# Reshaping a minibinder against ribosome-binding factor A

The binder covers a surface of ribosome-binding factor A from Spirochaetales that runs from a helix, across loops and strands, to another helical stretch. It is a 93-residue minibinder that meets this surface with its third and fourth helices.

Target sequence: MSEYSGKRLENRILETISTMIVNGMIKNPNLSRFTSITEVDLSSDNANATVYVSCADERGLDKTVRALNSASGFIQTHIAKVLKTRNTPKLLFKADNSFIEGERLNNIIDEAMGRK

Starting binder: SAFEEFEELFEELRRVMREEEPDMDKAKRILERMNRLIEENPGEFPIRVEVILEQLKQAVEAFEEGEVSKGEVKFLLYILERLLRKVRRQMEQ

Predicted complex (target, then binder):
């Protein structure tokens, strides 16, 4: 029996991980200073969560995603404690490239308009 | 409303930070006012807004000190704008 709707659980997970990051609970030098959790997508059975992560630059984002995935068990355990979920979803962190891609497009446009 | 005032301050902050050489004293005053709105209106702002605002405050200070690029501030402005847009849509439903 689920204790949360999928959307409520997604929001609670997102808030919990975001707070962990801001409070420095995830100790890894590869975690970018201003890492942001942008979205959490739960599977229909709430067994798996894909967690989308963003930061300012591409190399930092790749390192951050790897750092978070290597800490995924620790993060999952903390979520279980805070949310008191009976079956806490397994976490997979993926890159959200939307900011980086938007900046790349803007640079292409600026170069095209400023060079001719 | 407190949220609408926050949005107006955020748009003013965006305008300040868009300048080639931003008025950093003004940016910090705007951030302080945004923080005051959250403190004075408990329960009216999602935790995600508080987290991003704290990161943005730290990034603005670090940028002023030469420790991070303007790109880090630009990133956090993007994230907060994206979040505020989502919150506004939810309030309209």
């Amino acid at each position: 029996m689920s204790e949360y709707s999928g959307k409520r659980l997604e929001n609670r997970i997102l808030e919990t991980i975001s707070t962990m990051i801001v409070n420095g609970m995830i100790k890894n030098p590869n975690l970018s200073r201003f890492t942001s959790i942008t979205e959490v997508d739960l599977s229909s059975d709430n067994a798996n969560a894909t967690v989308y992560v963003s930061c300012a630059d591409e190399r930092g984002l790749d390192k951050t995603v790897r750092a978070l995935n290597s800490a995924s068990g620790f993060i999952q355990t903390h979520i279980a404690k805070v949310l008191k979920t009976r079956n806490t979803p397994k976490l997979l962190f993926k890159a959200d490239n939307s900011f980086i891609e938007g900046e790349r497009l803007n640079n292409i446009i600026d170069e095209a308009m400023g060079r001719k | 409303s407190a949220f609408e005032e926050f949005e107006e301050l955020f748009e003013e902050l965006r305008r300040v930070m868009r300048e080639e050489e931003p008025d950093m004293d003004k940016a910090k005053r705007i951030l302080e006012r945004m923080n005051r709105l959250i403190e004075e209106n408990p329960g009216e702002f999602p935790i995600r807004v508080e987290v991003i605002l704290e990161q943005l405050k730290q990034a603005v200070e670090a940028f002023e000190e030469g420790e991070v690029s303007k790109g880090e501030v630009k990133f956090l402005l993007y994230i907060l704008e994206r979040l505020l847009r989502k919150v506004r849509r939810q309030m309209e439903q």

Structures and outcomes alike are computed rather than measured, with each change in binding reflecting how a model judges that variant's interface. Every variant is built on, and compared with, the best design so far, called the template. Swaps always alter binder residues.

## V51Y, A59L, K74N and R82N

On helix 3, Val51 rests against target Ser18 and Val22, and Ala59 against Phe34. On helix 4, Lys74 and Arg82 form salt bridges with target Glu103 and Asp96. The predicted effect of the four swaps is strongly negative.

Tyr51 and Leu59 keep the same partners, but the binder shifts and both salt bridges vanish. Added bulk, lost charge pairing or both could be responsible.

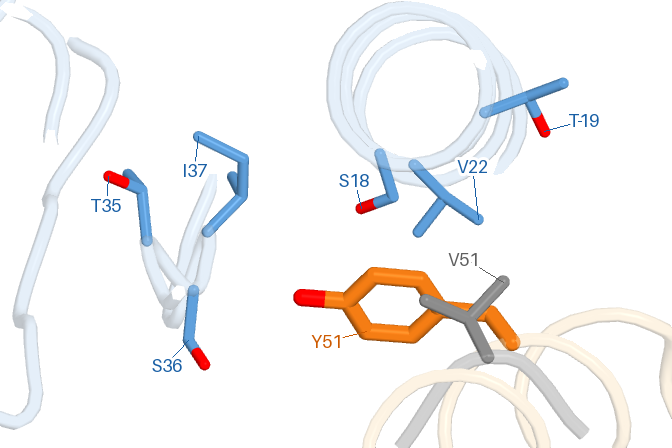
V51Y near target Ser18, Thr19 and Val22, with the old side chain gray, the new one orange and target residues blue. In every panel, a dashed line is a polar contact in that particular model; the text goes by what most predictions agree on, which may be fewer bonds.

## F75Y

Phe75, on helix 4, nestles among target Ser36, Ser54, Cys55, Ala56 and Phe99. With tyrosine there, the variant is expected to be a weaker binder.

The ring retains most of its packing and gains hydrogen bonds to both serines and the backbone of Ser54 and Cys55. These may not repay the cost of stripping water from a hydroxyl and fitting it in.

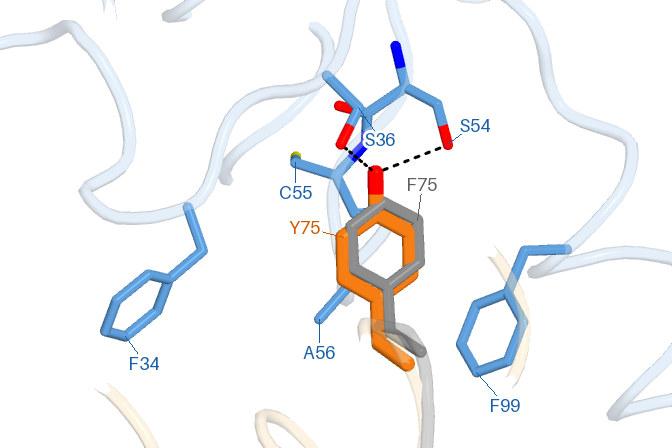
F75Y among target Ser36, Ser54, Cys55, Ala56 and Phe99.

## Q55F, K74M, Y78M and I79N

Gln55, on helix 3, touches target Val22 and hydrogen-bonds to the Thr35 backbone. Along helix 4, Lys74 pairs with target Glu103, Tyr78 meets Ser98 and Phe99, and Ile79 lies against Ser36. This set is predicted to diminish binding sharply.

The model cannot place the binder reliably. Several polar links are removed at once, so no single swap can be blamed.

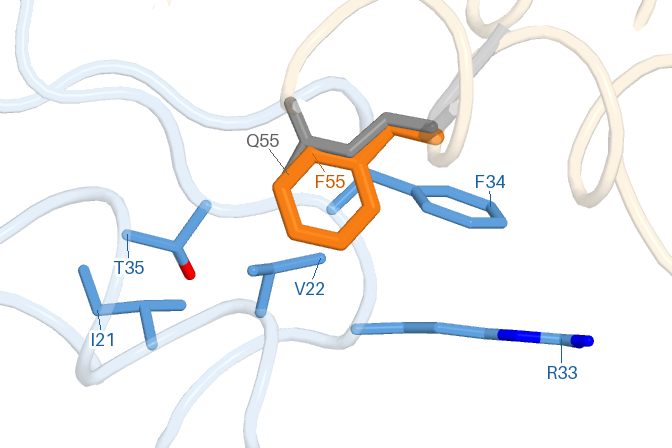
Q55F beside target Val22, Arg33, Phe34 and Thr35.

## V51S, F75M, L76F and R82M

Val51 covers target Ser18 and Val22, Phe75 fills the pocket beside Phe99, Leu76 touches Phe34, and Arg82 pairs with Asp96. Together the swaps are predicted to be very harmful.

Ser51 and Met82 have no lasting hold on the target, while Met75 and Phe76 keep most of the old partners. Poorer packing is plausible, though the effects cannot be separated.

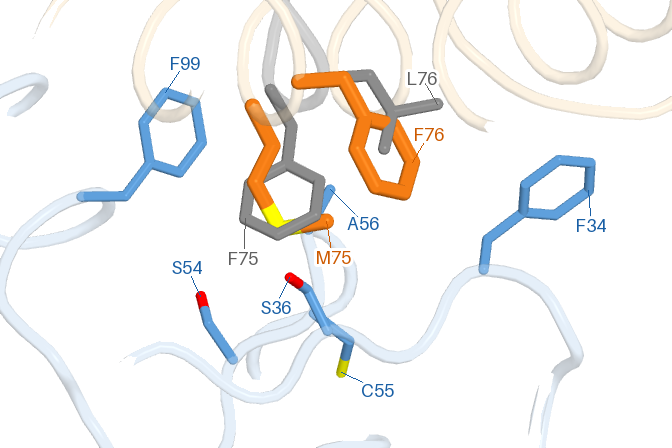
F75M and L76F with target Phe34, Ser54, Ala56 and Phe99.

## A59Q

Ala59 sets its methyl group against Phe34, in a target loop. Glutamine here is predicted to weaken binding greatly.

No dependable bound arrangement emerges. A long polar side chain probably cannot fit where helix 3 approaches the ring so closely.

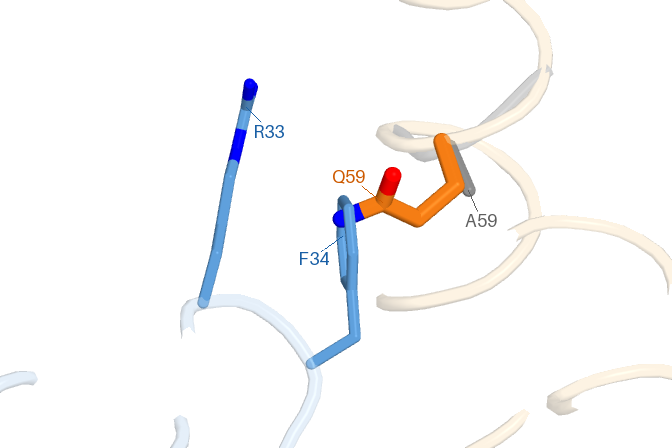
A59Q, laid onto the template's pose, near target Arg33 and Phe34.

## R48K and A59H

Arg48, on helix 3, leans on target Leu14, while Ala59 faces Phe34. A much weaker binder is expected from this pair.

The binder's position again becomes uncertain. Lysine preserves the charge, so the bulky histidine is the likelier culprit, given the result with glutamine, but neither swap is isolated.

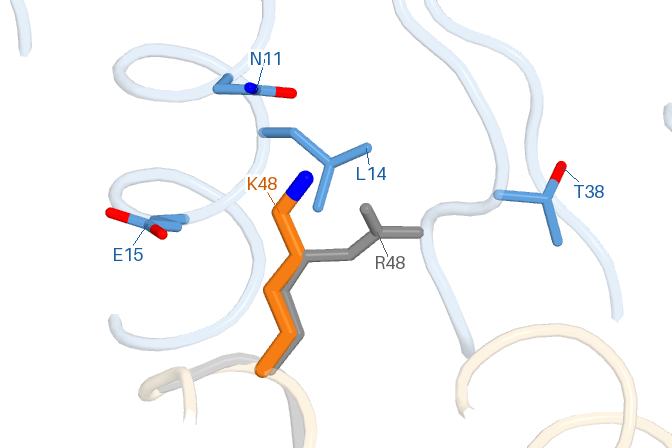
R48K, laid onto the template's pose, near target Leu14 and Glu15.

## R48P, K74Y, F75I and L76Y

The original residues contact target Leu14, Glu103, the pocket beside Phe99, and Phe34, respectively. The predicted effect is negative, and large.

The model finds no convincing way to seat this variant. Proline can disrupt a helix, Tyr74 cannot form a salt bridge, and isoleucine lacks a flat ring; any of these might contribute.

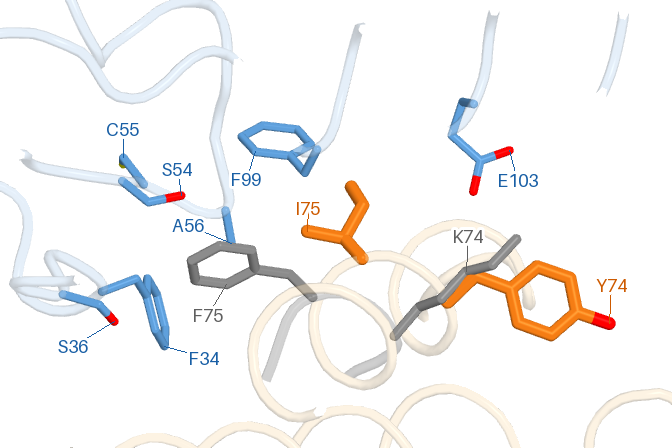
F75I and K74Y near target Ser54, Ala56, Phe99 and Glu103.

## F75K

Phe75 offers a nonpolar face to target Cys55, Ala56 and Phe99. Lysine in its place is predicted to be severely harmful.

The complex has no trustworthy geometry. The pocket likely suits neither the narrow chain nor a charge that must shed water to enter.

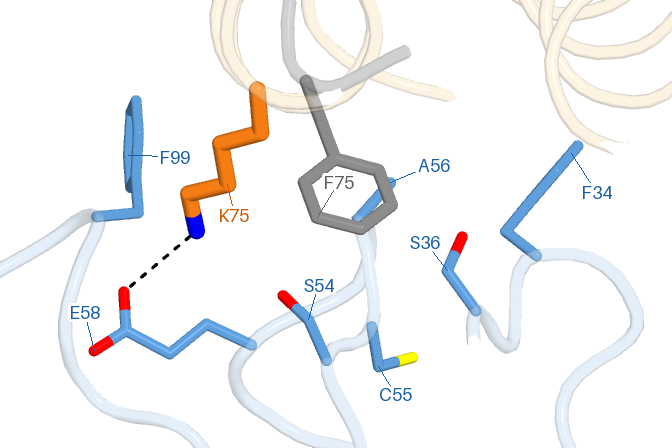
F75K beside target Ser36, Ser54, Cys55, Ala56 and Phe99.

## R82M

Arg82 lies against target Thr38, pairs with Asp96 and hydrogen-bonds to Ser98. Taken alone, the swap to methionine is predicted to be harmless but brings no gain, so the template stands.

Met82 makes no persistent contact. The arginine's links seem dispensable, perhaps because water competes for them. This suggests that the earlier set containing R82M suffered mainly from its other swaps.

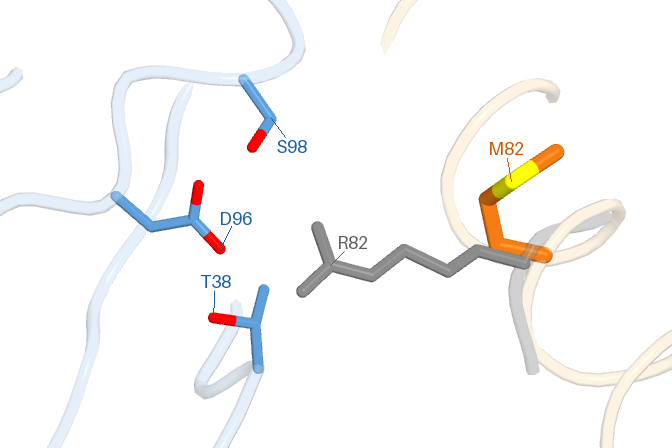
R82M facing target Thr38, Asp96 and Ser98.

## E72I

Glu72, on helix 4, touches target Phe34 and sits near the like charge of Asp57. Isoleucine is predicted to boost binding, and this variant becomes the template.

Ile72 still meets Phe34, probably offering it a better nonpolar partner while removing repulsion. Target Arg33 loses its salt bridge to binder Glu67 but gains hydrogen bonds from Gln58 and, at its backbone, Gln55.

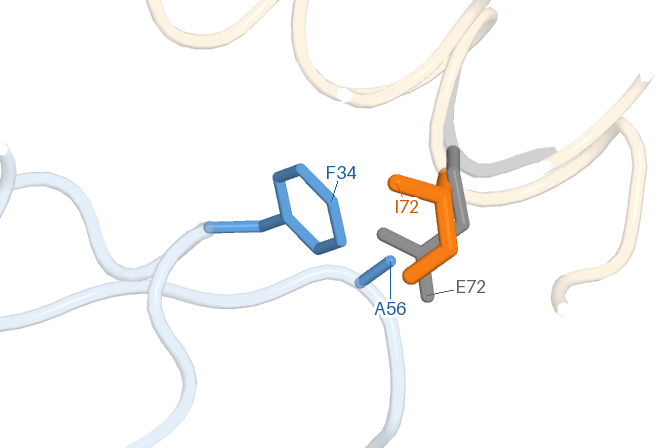
E72I next to target Phe34 and Ala56.

## I47L

Ile47, on helix 3, rests on target Glu15. The predicted effect of leucine is neutral, and the swap is not kept.

Leu47 touches the same residue, and binder Tyr78 picks up a hydrogen bond to target Ser98 without evident benefit. This edge of the interface apparently accepts either branching pattern.

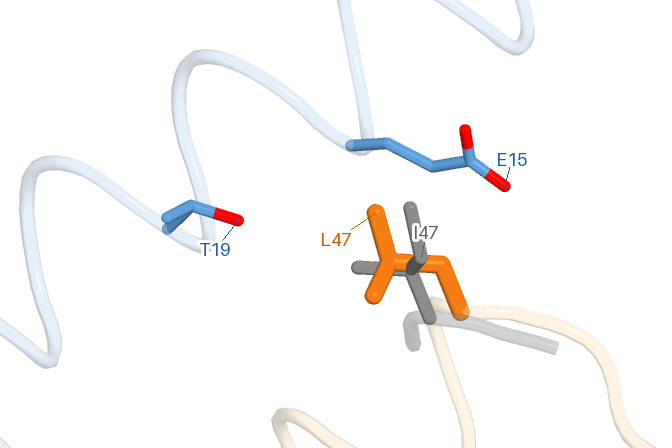
I47L beside target Glu15 and Thr19.

## R48S and I79E

Arg48 contacts target Leu14, and Ile79 lies over Ser36 in a target strand. The double swap is predicted to be helpful, and both changes enter the template.

Ser48 only grazes Leu14 and Glu15, whereas Glu79 keeps the packing on Ser36 and adds a hydrogen bond to it. Matching a hydroxyl with a carboxylate is a plausible source of the gain, although shortening Arg48 may also matter.

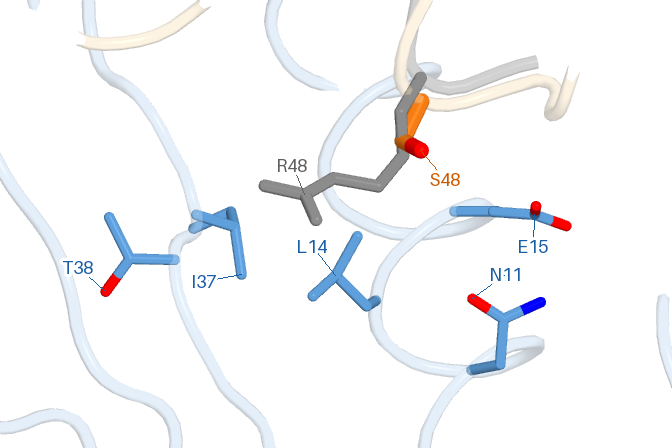
R48S near target Asn11, Leu14 and Glu15.

## F75T

In the updated template, Phe75 still spans the pocket from target Ser36 to Phe99. The threonine variant is expected to be a far weaker binder.

Thr75 retains packing only with Ala56 and hydrogen-bonds to Glu103, while binder Gln58 lets go of target Arg33 and Phe34. Threonine appears too small to fill the site.

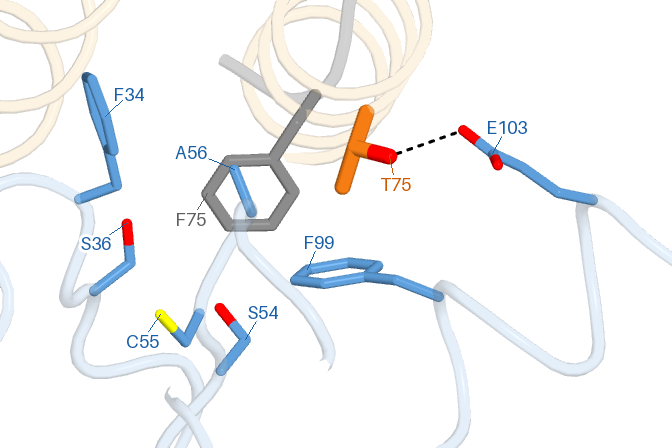
F75T amid target Ser54, Ala56, Phe99 and Glu103.

## F75L

Leucine replaces the same ring, which lies against target Ser36, Ser54, Cys55, Ala56 and Phe99. The predicted effect is negative, though milder than with threonine.

Leu75 reaches all of these except Ser36, and binder Glu79 moves its hydrogen bond from Ser36 to Ser54. Nonpolar bulk seems to recover only part of what the ring supplies.

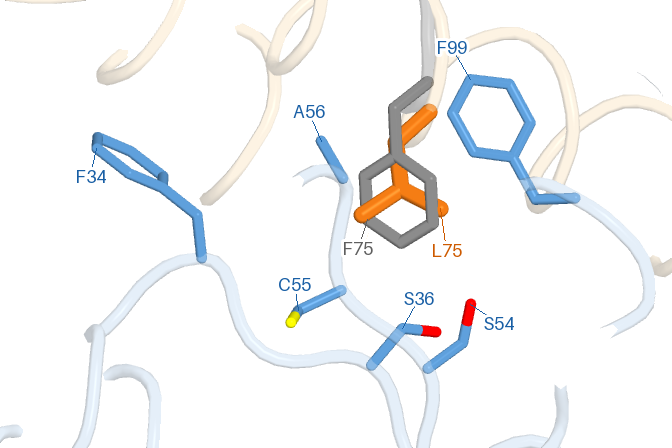
F75L among target Ser36, Ser54, Cys55, Ala56 and Phe99.

## Q58E, A59F, I72L and E79D

Gln58, Ala59 and Ile72 surround target Phe34, with Gln58 also hydrogen-bonding to Arg33 and Glu79 to Ser36. These swaps are predicted to diminish binding drastically.

The binder's placement is too uncertain to read contacts from. Crowding by Phe59 would fit the earlier results at that position, but the other swaps may share the blame.

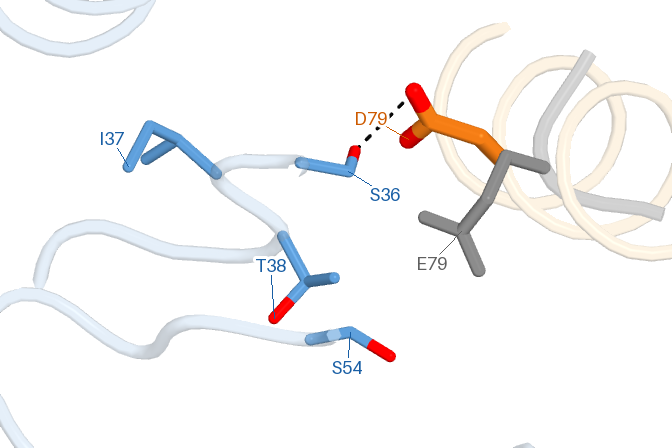
E79D near target Ser36, Thr38 and Ser54.

## A59V

Valine adds two methyl groups to Ala59, which abuts target Phe34. Even this modest enlargement is predicted to be very harmful.

Val59 still touches Phe34, and the contacts alone do not explain the loss. Since glutamine also fares badly, limited room is the likely reason; valine's poor fit to helices may add to it.

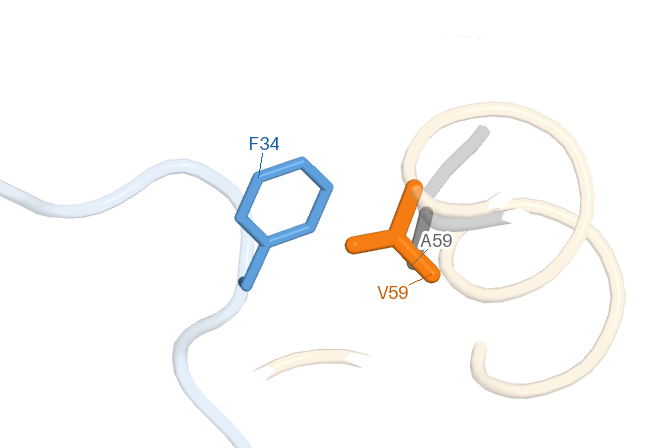
A59V against target Phe34.

## F75D

Aspartate takes the place of Phe75 in the pocket lined by target Ser54, Cys55, Ala56 and Phe99. A steep drop in binding is predicted.

Asp75 packs only against Ala56 and Phe99 and brings its negative charge close to Glu103. Repulsion probably compounds the loss of the ring.

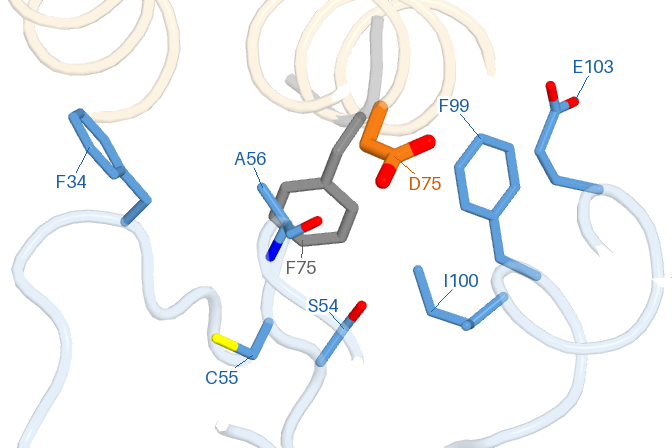
F75D near target Ala56, Phe99 and Glu103.

## V51L, Q58D, L76M and Q90E

Val51 touches target Ser18 and Val22, Gln58 meets Arg33 and Phe34, and Leu76 rests on Phe34. Gln90 has no regular target partner. The predicted effect is positive, and all four swaps are carried forward.

Leu51 extends its reach to Thr19, and Asp58 forms a salt bridge with Arg33. Met76 stays on Phe34, while Glu90 remains unengaged. Broader packing and charge pairing could both help, but no swap is tested alone.

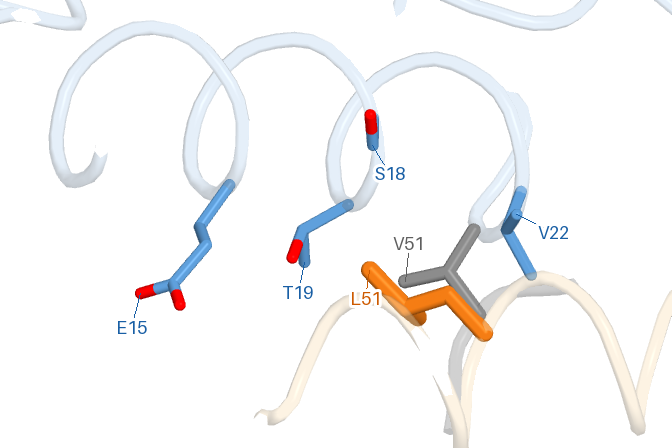
V51L against target Ser18, Thr19 and Val22.

## The resulting design

The best design carries R48S, V51L, Q58D, E72I, L76M, I79E and Q90E. It is expected to be a much stronger binder than the starting sequence, and its interface is modelled with confidence.

Final binder: SAFEEFEELFEELRRVMREEEPDMDKAKRILERMNRLIEENPGEFPISVELILEQLKDAVEAFEEGEVSKGIVKFMLYELERLLRKVRREMEQ

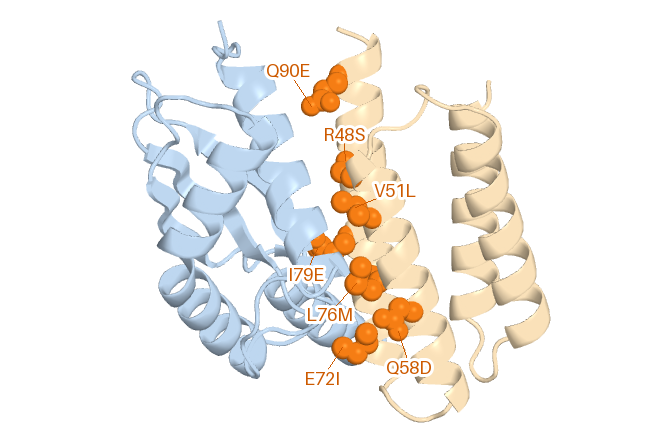
The final complex, with the target pale blue, the binder pale orange and side chains that differ from the start as orange spheres.

## What the target wants

The predictions favor phenylalanine at binder position 75, in the pocket formed by target Ser54, Cys55, Ala56 and Phe99. Tyrosine and leucine fall short, and small or charged residues cost much more.

Around target Phe34, they favor alanine at binder position 59 and a nonpolar residue at 72, where an acid would sit near Asp57. Every variant that enlarges position 59 is predicted to bind far more weakly.

With less certainty, because the swaps come in groups, the predictions support binder Leu51 against the target helix, Met76 on Phe34, Asp58 opposite Arg33 and Glu79 beside Ser36. Binder Gln55, Lys74 and Tyr78 remain in the interface but are never tested singly, while positions 47, 48 and 82 appear more forgiving. Above all, the predictions argue against crowding target Phe34 or trading the ring of binder Phe75 for extra polar contacts.